The target is a transcriptional regulator from Rhodanobacteraceae; the sequence shown may be one domain of it.

Target: MSRNPLARLSRQSDATATVFAALGDSTRLSLVLALSRGNRQSIAQLTESKPLTRQAISKHLRILESAGVVSSRREGRENLFALNPQALDELRSYVEQISGQWDASLARLKAFVEK

Starting binder, a 73-residue minibinder: SNRLARAFRAVADFHAEIGEALSASREMLVMFEDDRPEAARTYSLDEMRRHLRILEAFHGLIKRLEREWRAAQ

This is the structural model for those sequences.
Amino acid sequence: MSRNPLARLSRQSDATATVFAALGDSTRLSLVLALSRGNRQSIAQLTESKPLTRQAISKHLRILESAGVVSSRREGRENLFALNPQALDELRSYVEQISGQWDASLARLKAFVEK
Amino acid sequence: SNRLARAFRAVADFHAEIGEALSASREMLVMFEDDRPEAARTYSLDEMRRHLRILEAFHGLIKRLEREWRAAQ
């Protein structure tokens, strides 16, 4: 296991970039917030409180599902959506690692470059 | 809200730029911790400055994202 915090970024970067892009939209963030309450919800339920069509909500949910942020399960004749709990935990850990651990490495590089 | 979404977008857009800078900077840190003399011969100073600026920019975007994410909870 590497003690160099810069090394960890290279192992996870492509999948993480996809998640950042999926969350880079206000509508998709609001859907994630709605699902964060722990309840599985249908497209109809997720649409009720939004000024968007079911078709628009469905497209956003497919983007989130493709990025691994949500999952769906058929229950009866409906698809129910929920957060993928690991995806957000992994993203938060990634952000916290870079935010908290890169200061020293960058300071050492800066000292070398500036002599 | 919109600030958090923009922070996620900014990180995603910049992420493609960091691969070479990350790899080169990791090698330089290892060489300097080992006090290896070839480190000064392996990388030009201008390239090292460019790599550092790229990583500093990404680090700043991540710190902004962390602040916006915490504020949105």

Every structure here is computed, and so is every binding outcome: when a mutant is called stronger or weaker, that is a model's prediction, not a measurement.

The first mutant carries two edits in the binder's helix 1, N to H at position 2 and F to Y at position 8. In the parent, binder N2 hydrogen-bonds to target S26, and binder F8 packs against target F20, L23 and L91. Toward the target, this mutant is predicted to be much the weaker binder, so the parent stays. H2 has no steady contact with the target, and Y8 keeps only L91 as the whole pose shifts. Tyrosine is still aromatic, but its hydroxyl probably suits a greasy pocket less well than plain phenylalanine. The two edits came together, so the blame can't be divided.

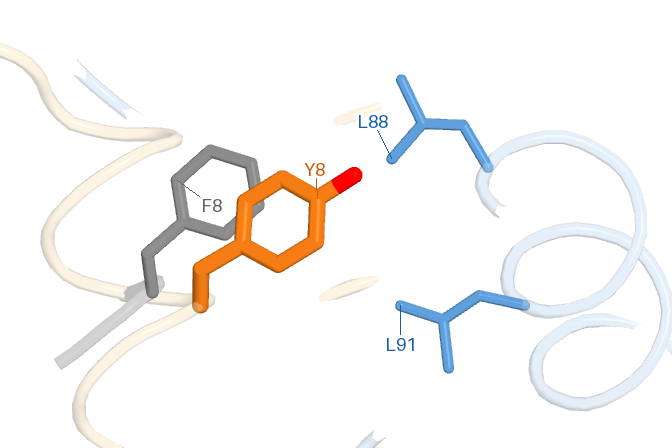
F to Y at position 8, near target L88 and L91, with the old binder laid onto the new pose; the old side chain is gray, the new one orange and the target's residues blue. Here and below, any dashes link polar atoms that lie close in one sampled model; some don't hold up in repeat predictions, and the text doesn't count them.

The next mutant changes helix 4: L to Y at position 45 and F to Q at position 58. Binder L45 packs on target V113, near the end of the target chain, and binder F58 packs on target W102. The mutant is predicted to underperform the parent by a wide margin and is dropped. The model finds no placement it trusts, so there are no new contacts to read. One plausible reason is that glutamine, polar and not aromatic, makes a poor partner for a tryptophan.

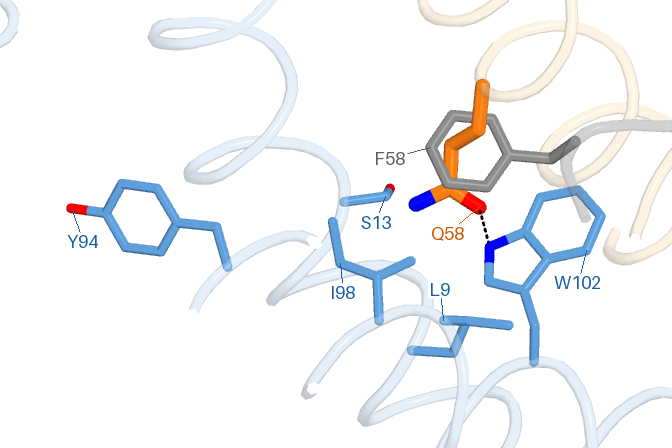
F to Q at position 58, with target L9, S13, Y94, I98 and W102.

Now take F to P at position 8 together with L to W at position 22. F8 has the contacts we have met; L22, in helix 2, packs on target L6, L9 and W102. From what the model says, this pair likely diminishes binding, and severely. The parent stays. Again the predicted pose can't be relied on. Proline is a poor fit for the middle of a helix, so the edit at position 8 may disturb the helix itself as well as remove the aromatic ring.

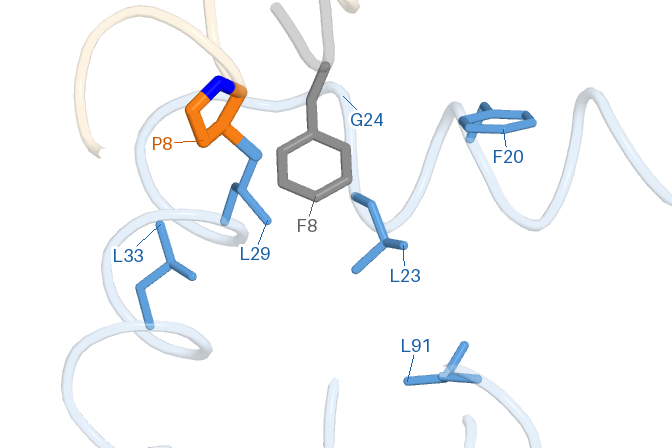
F to P at position 8, with target F20, L23, G24, L29, L33 and L91.

The next mutant makes two hydrophobic swaps, F to V at position 8 and F to L at position 58. The parent's side chains pack on F20, L23 and L91 from position 8, and on W102 from position 58. The mutant is predicted to be far weaker than the parent, which is kept. No dependable pose comes back. Both new residues are still greasy, so hydrophobicity alone doesn't seem to be enough; lost size and aromaticity are the likely cost, though which position matters more is open.

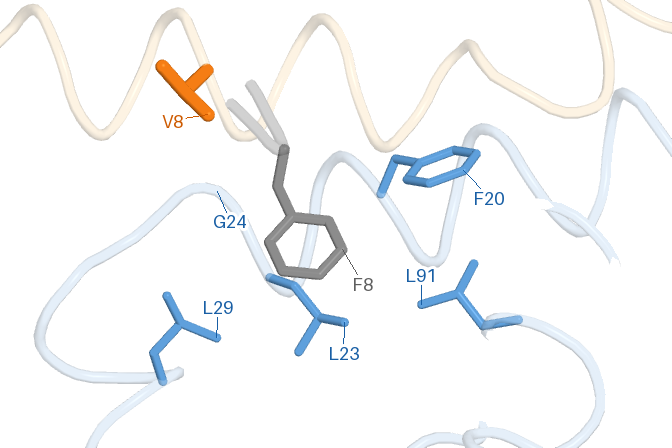
F to V at position 8, laid onto the earlier design's pose, with target F20, L23, G24, L29 and L91.

Position 8 comes up once more, with F to L, alongside L to V at position 52 in helix 4. Binder L52 packs on target L109 and K110. The binder with both edits is expected to fall far short of the parent, so neither edit is kept. The model can't place this mutant with confidence either. Each edit trims a hydrophobic side chain, and the likely reading is that the smaller residues fill their sites less well.

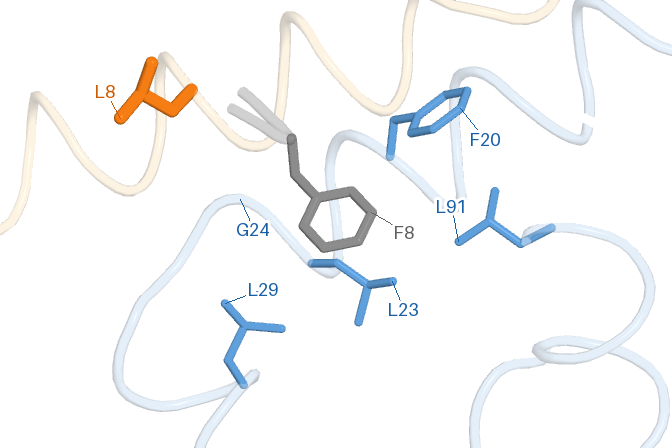
F to L at position 8, laid onto the earlier design's pose, with target F20, L23, G24, L29 and L91.

Here the edits are milder: V to I at position 11 and L to M at position 22. Binder V11 packs on target F20, while L22 touches L6, L9 and W102. The prediction is that the pair likely diminishes binding, plainly but not drastically, and the parent stays. I11 still packs on F20. M22 keeps L9 and W102 but loses L6, and nearby binder L29 lets go of target S105. Those lost contacts may account for the drop, but the edits aren't separated.

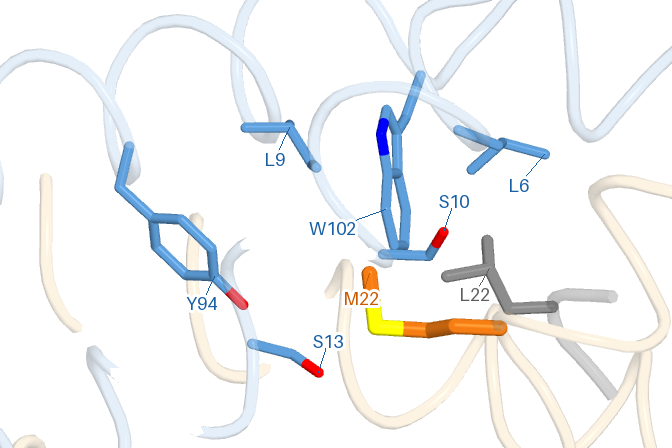
L to M at position 22, with target L6, L9, S10, S13, Y94 and W102.

Next come A to M at position 12 and R to K at position 26. Binder A12 is a small residue against target F20 and A21; binder R26, in helix 2, packs on target A7. Toward the target, the mutant is modelled as much the weaker binder, and the parent goes on unchanged. M12 touches the same two residues, while K26 loses A7 and only grazes L9. Binder N2 also loses its hydrogen bond to S26. Methionine is far bulkier than alanine, so crowding at position 12 is a fair guess, but only a guess.

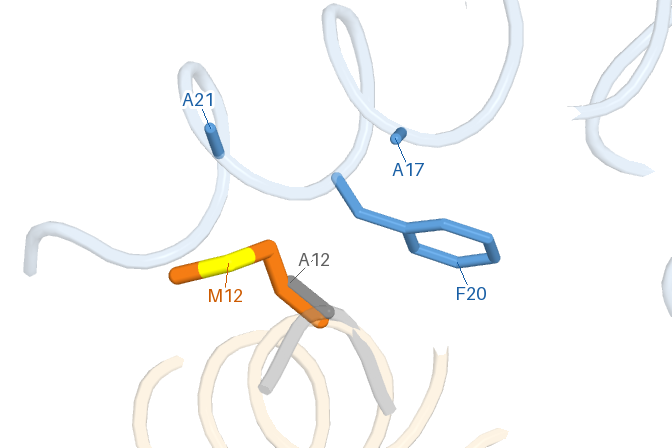
A to M at position 12, with target A17, F20 and A21.

This mutant pairs L to I at position 29 with E to Q at position 66. Binder L29 packs on target S105, R108 and L109; binder E66, in helix 4, packs on V95 and hydrogen-bonds to S99. The mutant is predicted to match the parent, roughly, and isn't carried forward. I29 now packs on N4 and L6 instead, while Q66 keeps both of its old contacts. Since glutamine is neutral, the negative charge at 66 is probably not essential.

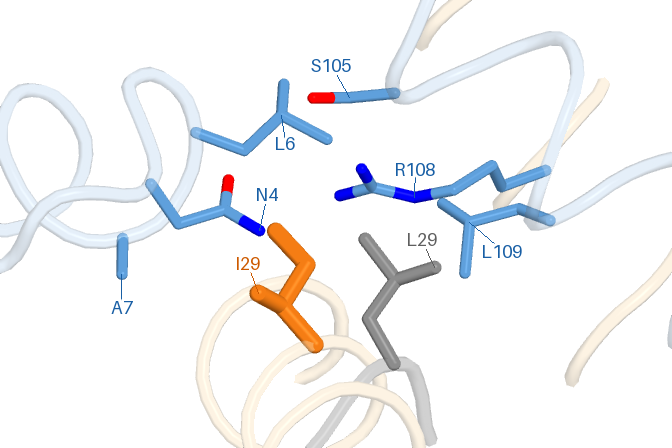
L to I at position 29, with target N4, L6, A7, S105, R108 and L109.

Now R to Q at position 26 and E to R at position 56. R26 packs on target A7, and binder E56 sits close to target L106 and K110 with very little contact. The mutant likely binds far worse, according to the model, and the parent stays. No trustworthy pose is available. The edit at 56 brings a positive charge near the positively charged K110, and repulsion there could contribute, but the test can't separate it from the change at 26.

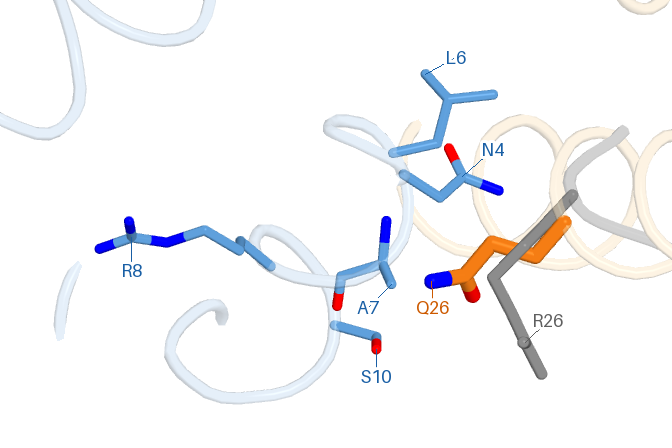
R to Q at position 26, laid onto the earlier design's pose, with target N4, L6, A7, R8 and S10.

Back in helix 1, the edits are A to L at position 5 and R to N at position 9. Binder A5 packs on target D25. Binder R9 packs on G24 and hydrogen-bonds to its backbone, though it also lies near target R28, a like charge. The mutant is predicted to be outbound by the parent, and heavily, so it is discarded. The pose is too uncertain to interpret. Asparagine is much shorter than arginine and may not reach G24, while leucine puts a greasy side chain near a charged aspartate.

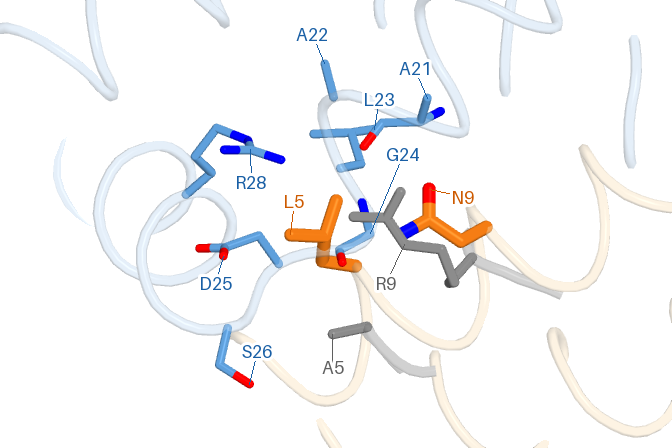
A to L at position 5 and R to N at position 9, laid onto the earlier design's pose, with target A21, A22, L23, G24, D25, S26 and R28.

The next mutant has F to D at position 8 and L to F at position 65. F8 packs on F20, L23 and L91, and binder L65, in helix 4, also packs on target F20. The mutant is predicted to be far the weaker binder, and the parent remains. The model again settles on no reliable pose. A negative charge among hydrophobic target residues is an obvious suspect, though the edit at 65 may add to the harm.

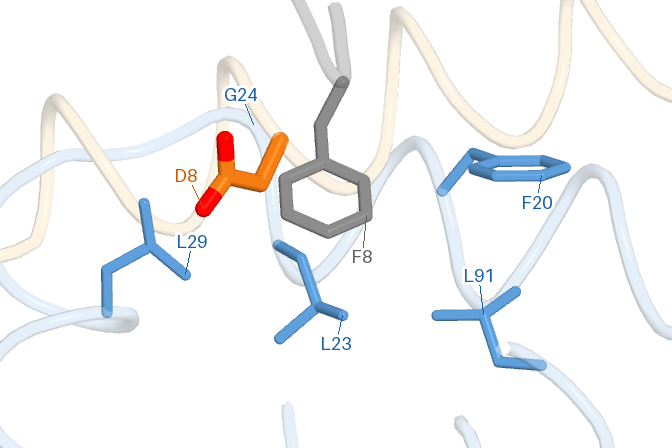
F to D at position 8, laid onto the earlier design's pose, with target F20, L23, G24, L29 and L91.

Consider E to I at position 33 with R to P at position 36. Binder E33, in helix 2, forms a salt bridge with target R108; binder R36, in the short helix 3, has no steady contact with the target. The binder with both edits is predicted to outbind the parent by a large margin. Both edits are carried forward, and this mutant is the new parent. I33 gives up the salt bridge and packs on S105 and R108, while P36 comes only lightly near R108. Binder R26 gains a hydrogen bond to Y94 and packs on W102. Hydrophobic packing may be worth more here than the salt bridge, but the share due to proline is unknown.

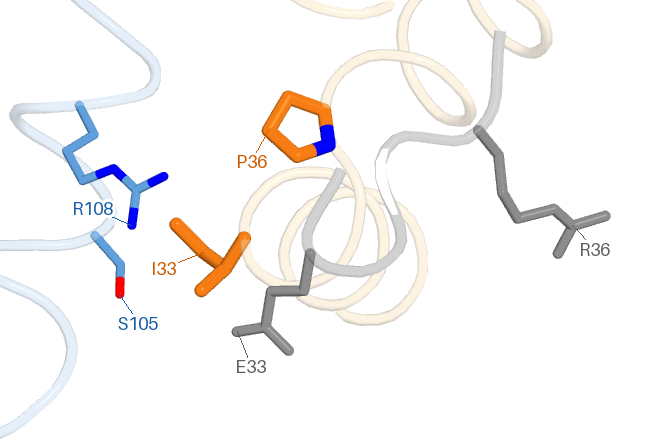
E to I at position 33 and R to P at position 36, with target S105 and R108 and the old binder laid onto the new pose.

Two tyrosines go into helix 4 of the new parent: M to Y at position 48 and L to Y at position 55. Binder M48 packs on target F112 and V113, and binder L55 on W102 and L106. From what the model says, the pair likely diminishes binding sharply, so the parent stays. Yet Y48 keeps its contacts and adds L109, and Y55 keeps both of its own. Some contacts elsewhere disappear, including I33 with R108, but the contacts alone don't explain so large a drop.

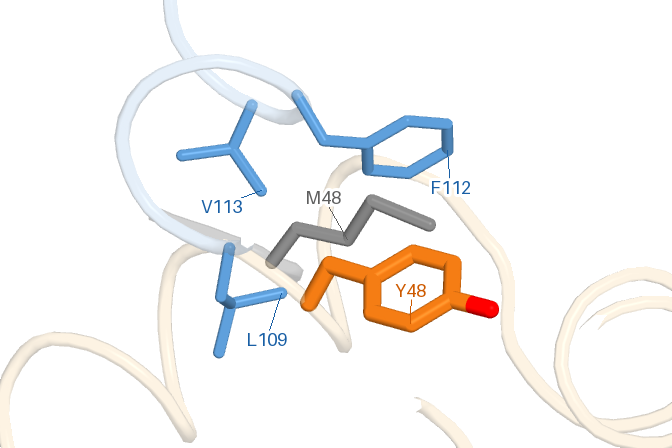
M to Y at position 48, with target L109, F112 and V113.

Next are F to Y at position 32 and L to A at position 45. Binder F32, in helix 2, packs on target R108, L109 and F112; binder L45 packs on F112 and V113. The mutant is expected to be about as strong as the parent, which is kept. Y32 holds all three contacts, whereas A45 has none that are steady. The added hydroxyl at 32 seems to be tolerated, and the contacts made by L45 may contribute little, unless one effect hides the other.

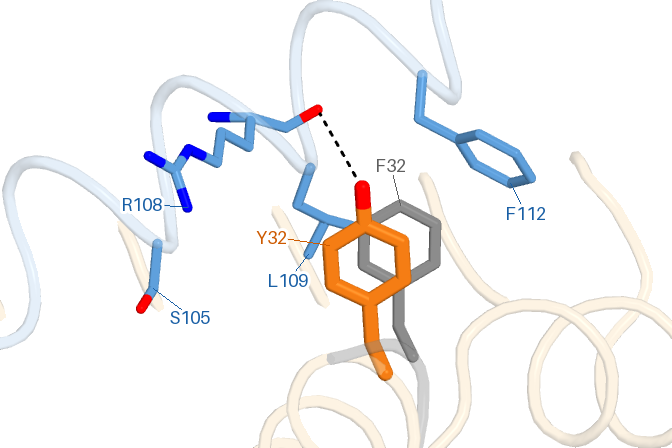
F to Y at position 32, with target S105, R108, L109 and F112.

In helix 4, H to F at position 59 now joins E to Y at position 66. Binder H59 packs on target I98, W102, D103 and L106 and hydrogen-bonds to the backbone of S99; E66 packs on V95 and hydrogen-bonds to S99. The mutant is predicted to be the weaker binder, so the parent stays. F59 keeps the packing but can't replace the hydrogen bond. Y66 gains E96 but also loses its hydrogen bond to S99. Losing two polar contacts at S99 is a reasonable explanation, though not a proven one.

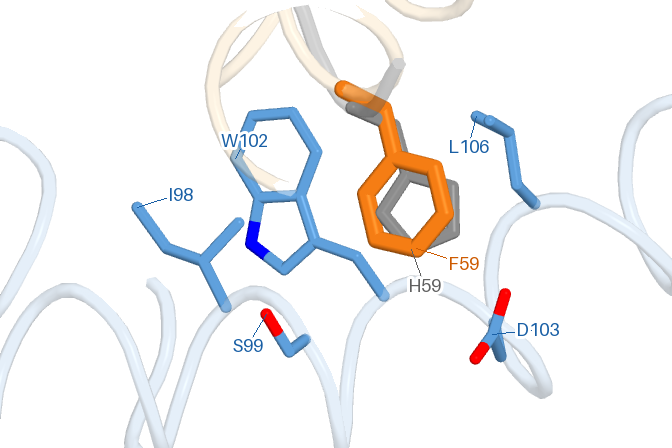
H to F at position 59, with target I98, S99, W102, D103 and L106.

The next edits are R to M at position 26 and E to W at position 66. In the parent, R26 hydrogen-bonds to target Y94 and packs on W102, while E66 packs on V95 and hydrogen-bonds to S99. This mutant is predicted to outbind the parent, by a plain margin. Both edits are kept, and it becomes the new parent. M26 packs on L9, S10 and W102; W66 spreads over R92, V95, E96 and S99. Both sites trade a charged side chain for a larger hydrophobic contact, which is the likely source of the gain, shared in unknown proportion.

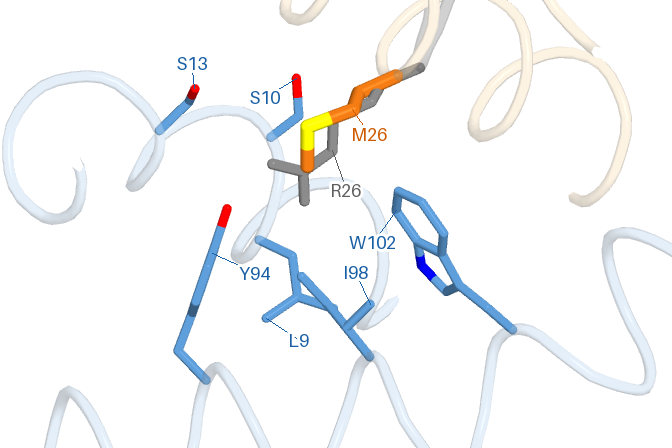
R to M at position 26, with target L9, S10, S13, Y94, I98 and W102.

Helix 2 then takes two trims, V to A at position 30 and I to V at position 33. Binder V30 packs on target L6 and A7, and its backbone hydrogen-bonds to N4; binder I33 packs on L6 and S105. The model sees likely no real effect on binding, and the parent stays. A30 keeps every contact, and V33 keeps L6 but loses S105. Both residues remain small and nonpolar, which may be why so little changes.

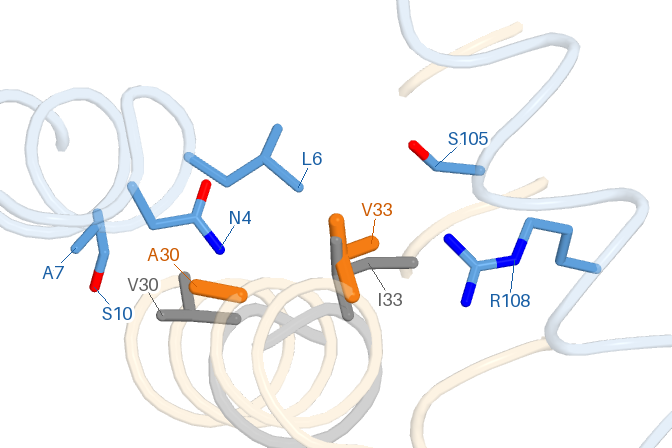
V to A at position 30 and I to V at position 33, with target N4, L6, A7, S10, S105 and R108.

The overall best is therefore the parent that survives this comparison. It differs from the starting binder by four edits, M at 26, I at 33, P at 36 and W at 66, and is predicted to bind far better than the start.

Final binder: SNRLARAFRAVADFHAEIGEALSASMEMLVMFIDDPPEAARTYSLDEMRRHLRILEAFHGLIKRLWREWRAAQ

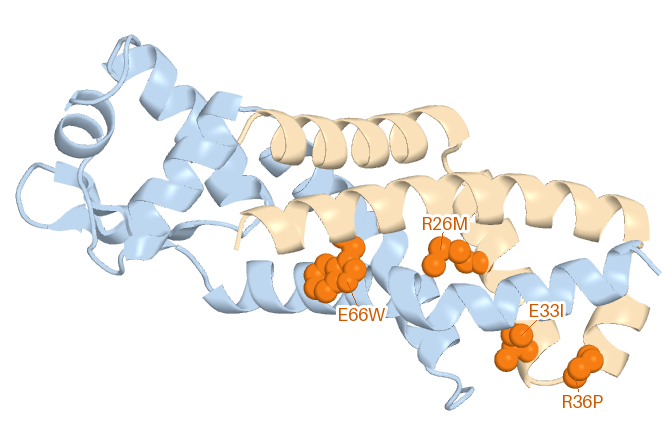
The whole final complex, with the target in pale blue, the binder in pale orange and the side chains that differ from the start as orange spheres.

What does this target want from a binder? The predictions favor a largely hydrophobic surface with a few well-placed polar contacts. Position 8 is the clearest case: phenylalanine sits against target F20, L23 and L91, and tyrosine, proline, valine, leucine and aspartate all come with large predicted losses. Each had a partner edit, but the pattern favors keeping F. Position 58, facing W102, also looks best left as phenylalanine, on thinner evidence.

At position 26, the best result comes with methionine, near L9, S10 and W102; lysine and glutamine appear only in much weaker mutants. At 33, isoleucine accompanies a large gain, and valine appears to serve about as well. At 66, tryptophan accompanies a gain, glutamine looks neutral and tyrosine appears in a weaker mutant, so an aromatic ring alone is no guarantee. Proline at 36 is worth keeping with isoleucine at 33, since they were never tested apart.

Keep the polar contacts that have a clear partner: R9 at the backbone of G24, and H59 at the backbone of I98 and S99. Keep leucine at 22, where both tryptophan and methionine come with losses. Be wary of bulk at position 12, of a positive charge at 56 near K110, and of tyrosines at 48 and 55, though none of these was tested alone. There seems to be more freedom at 29, 30, 32 and 45, where at least one substitution costs little; even so, tyrosine at 45 appears in a much weaker mutant.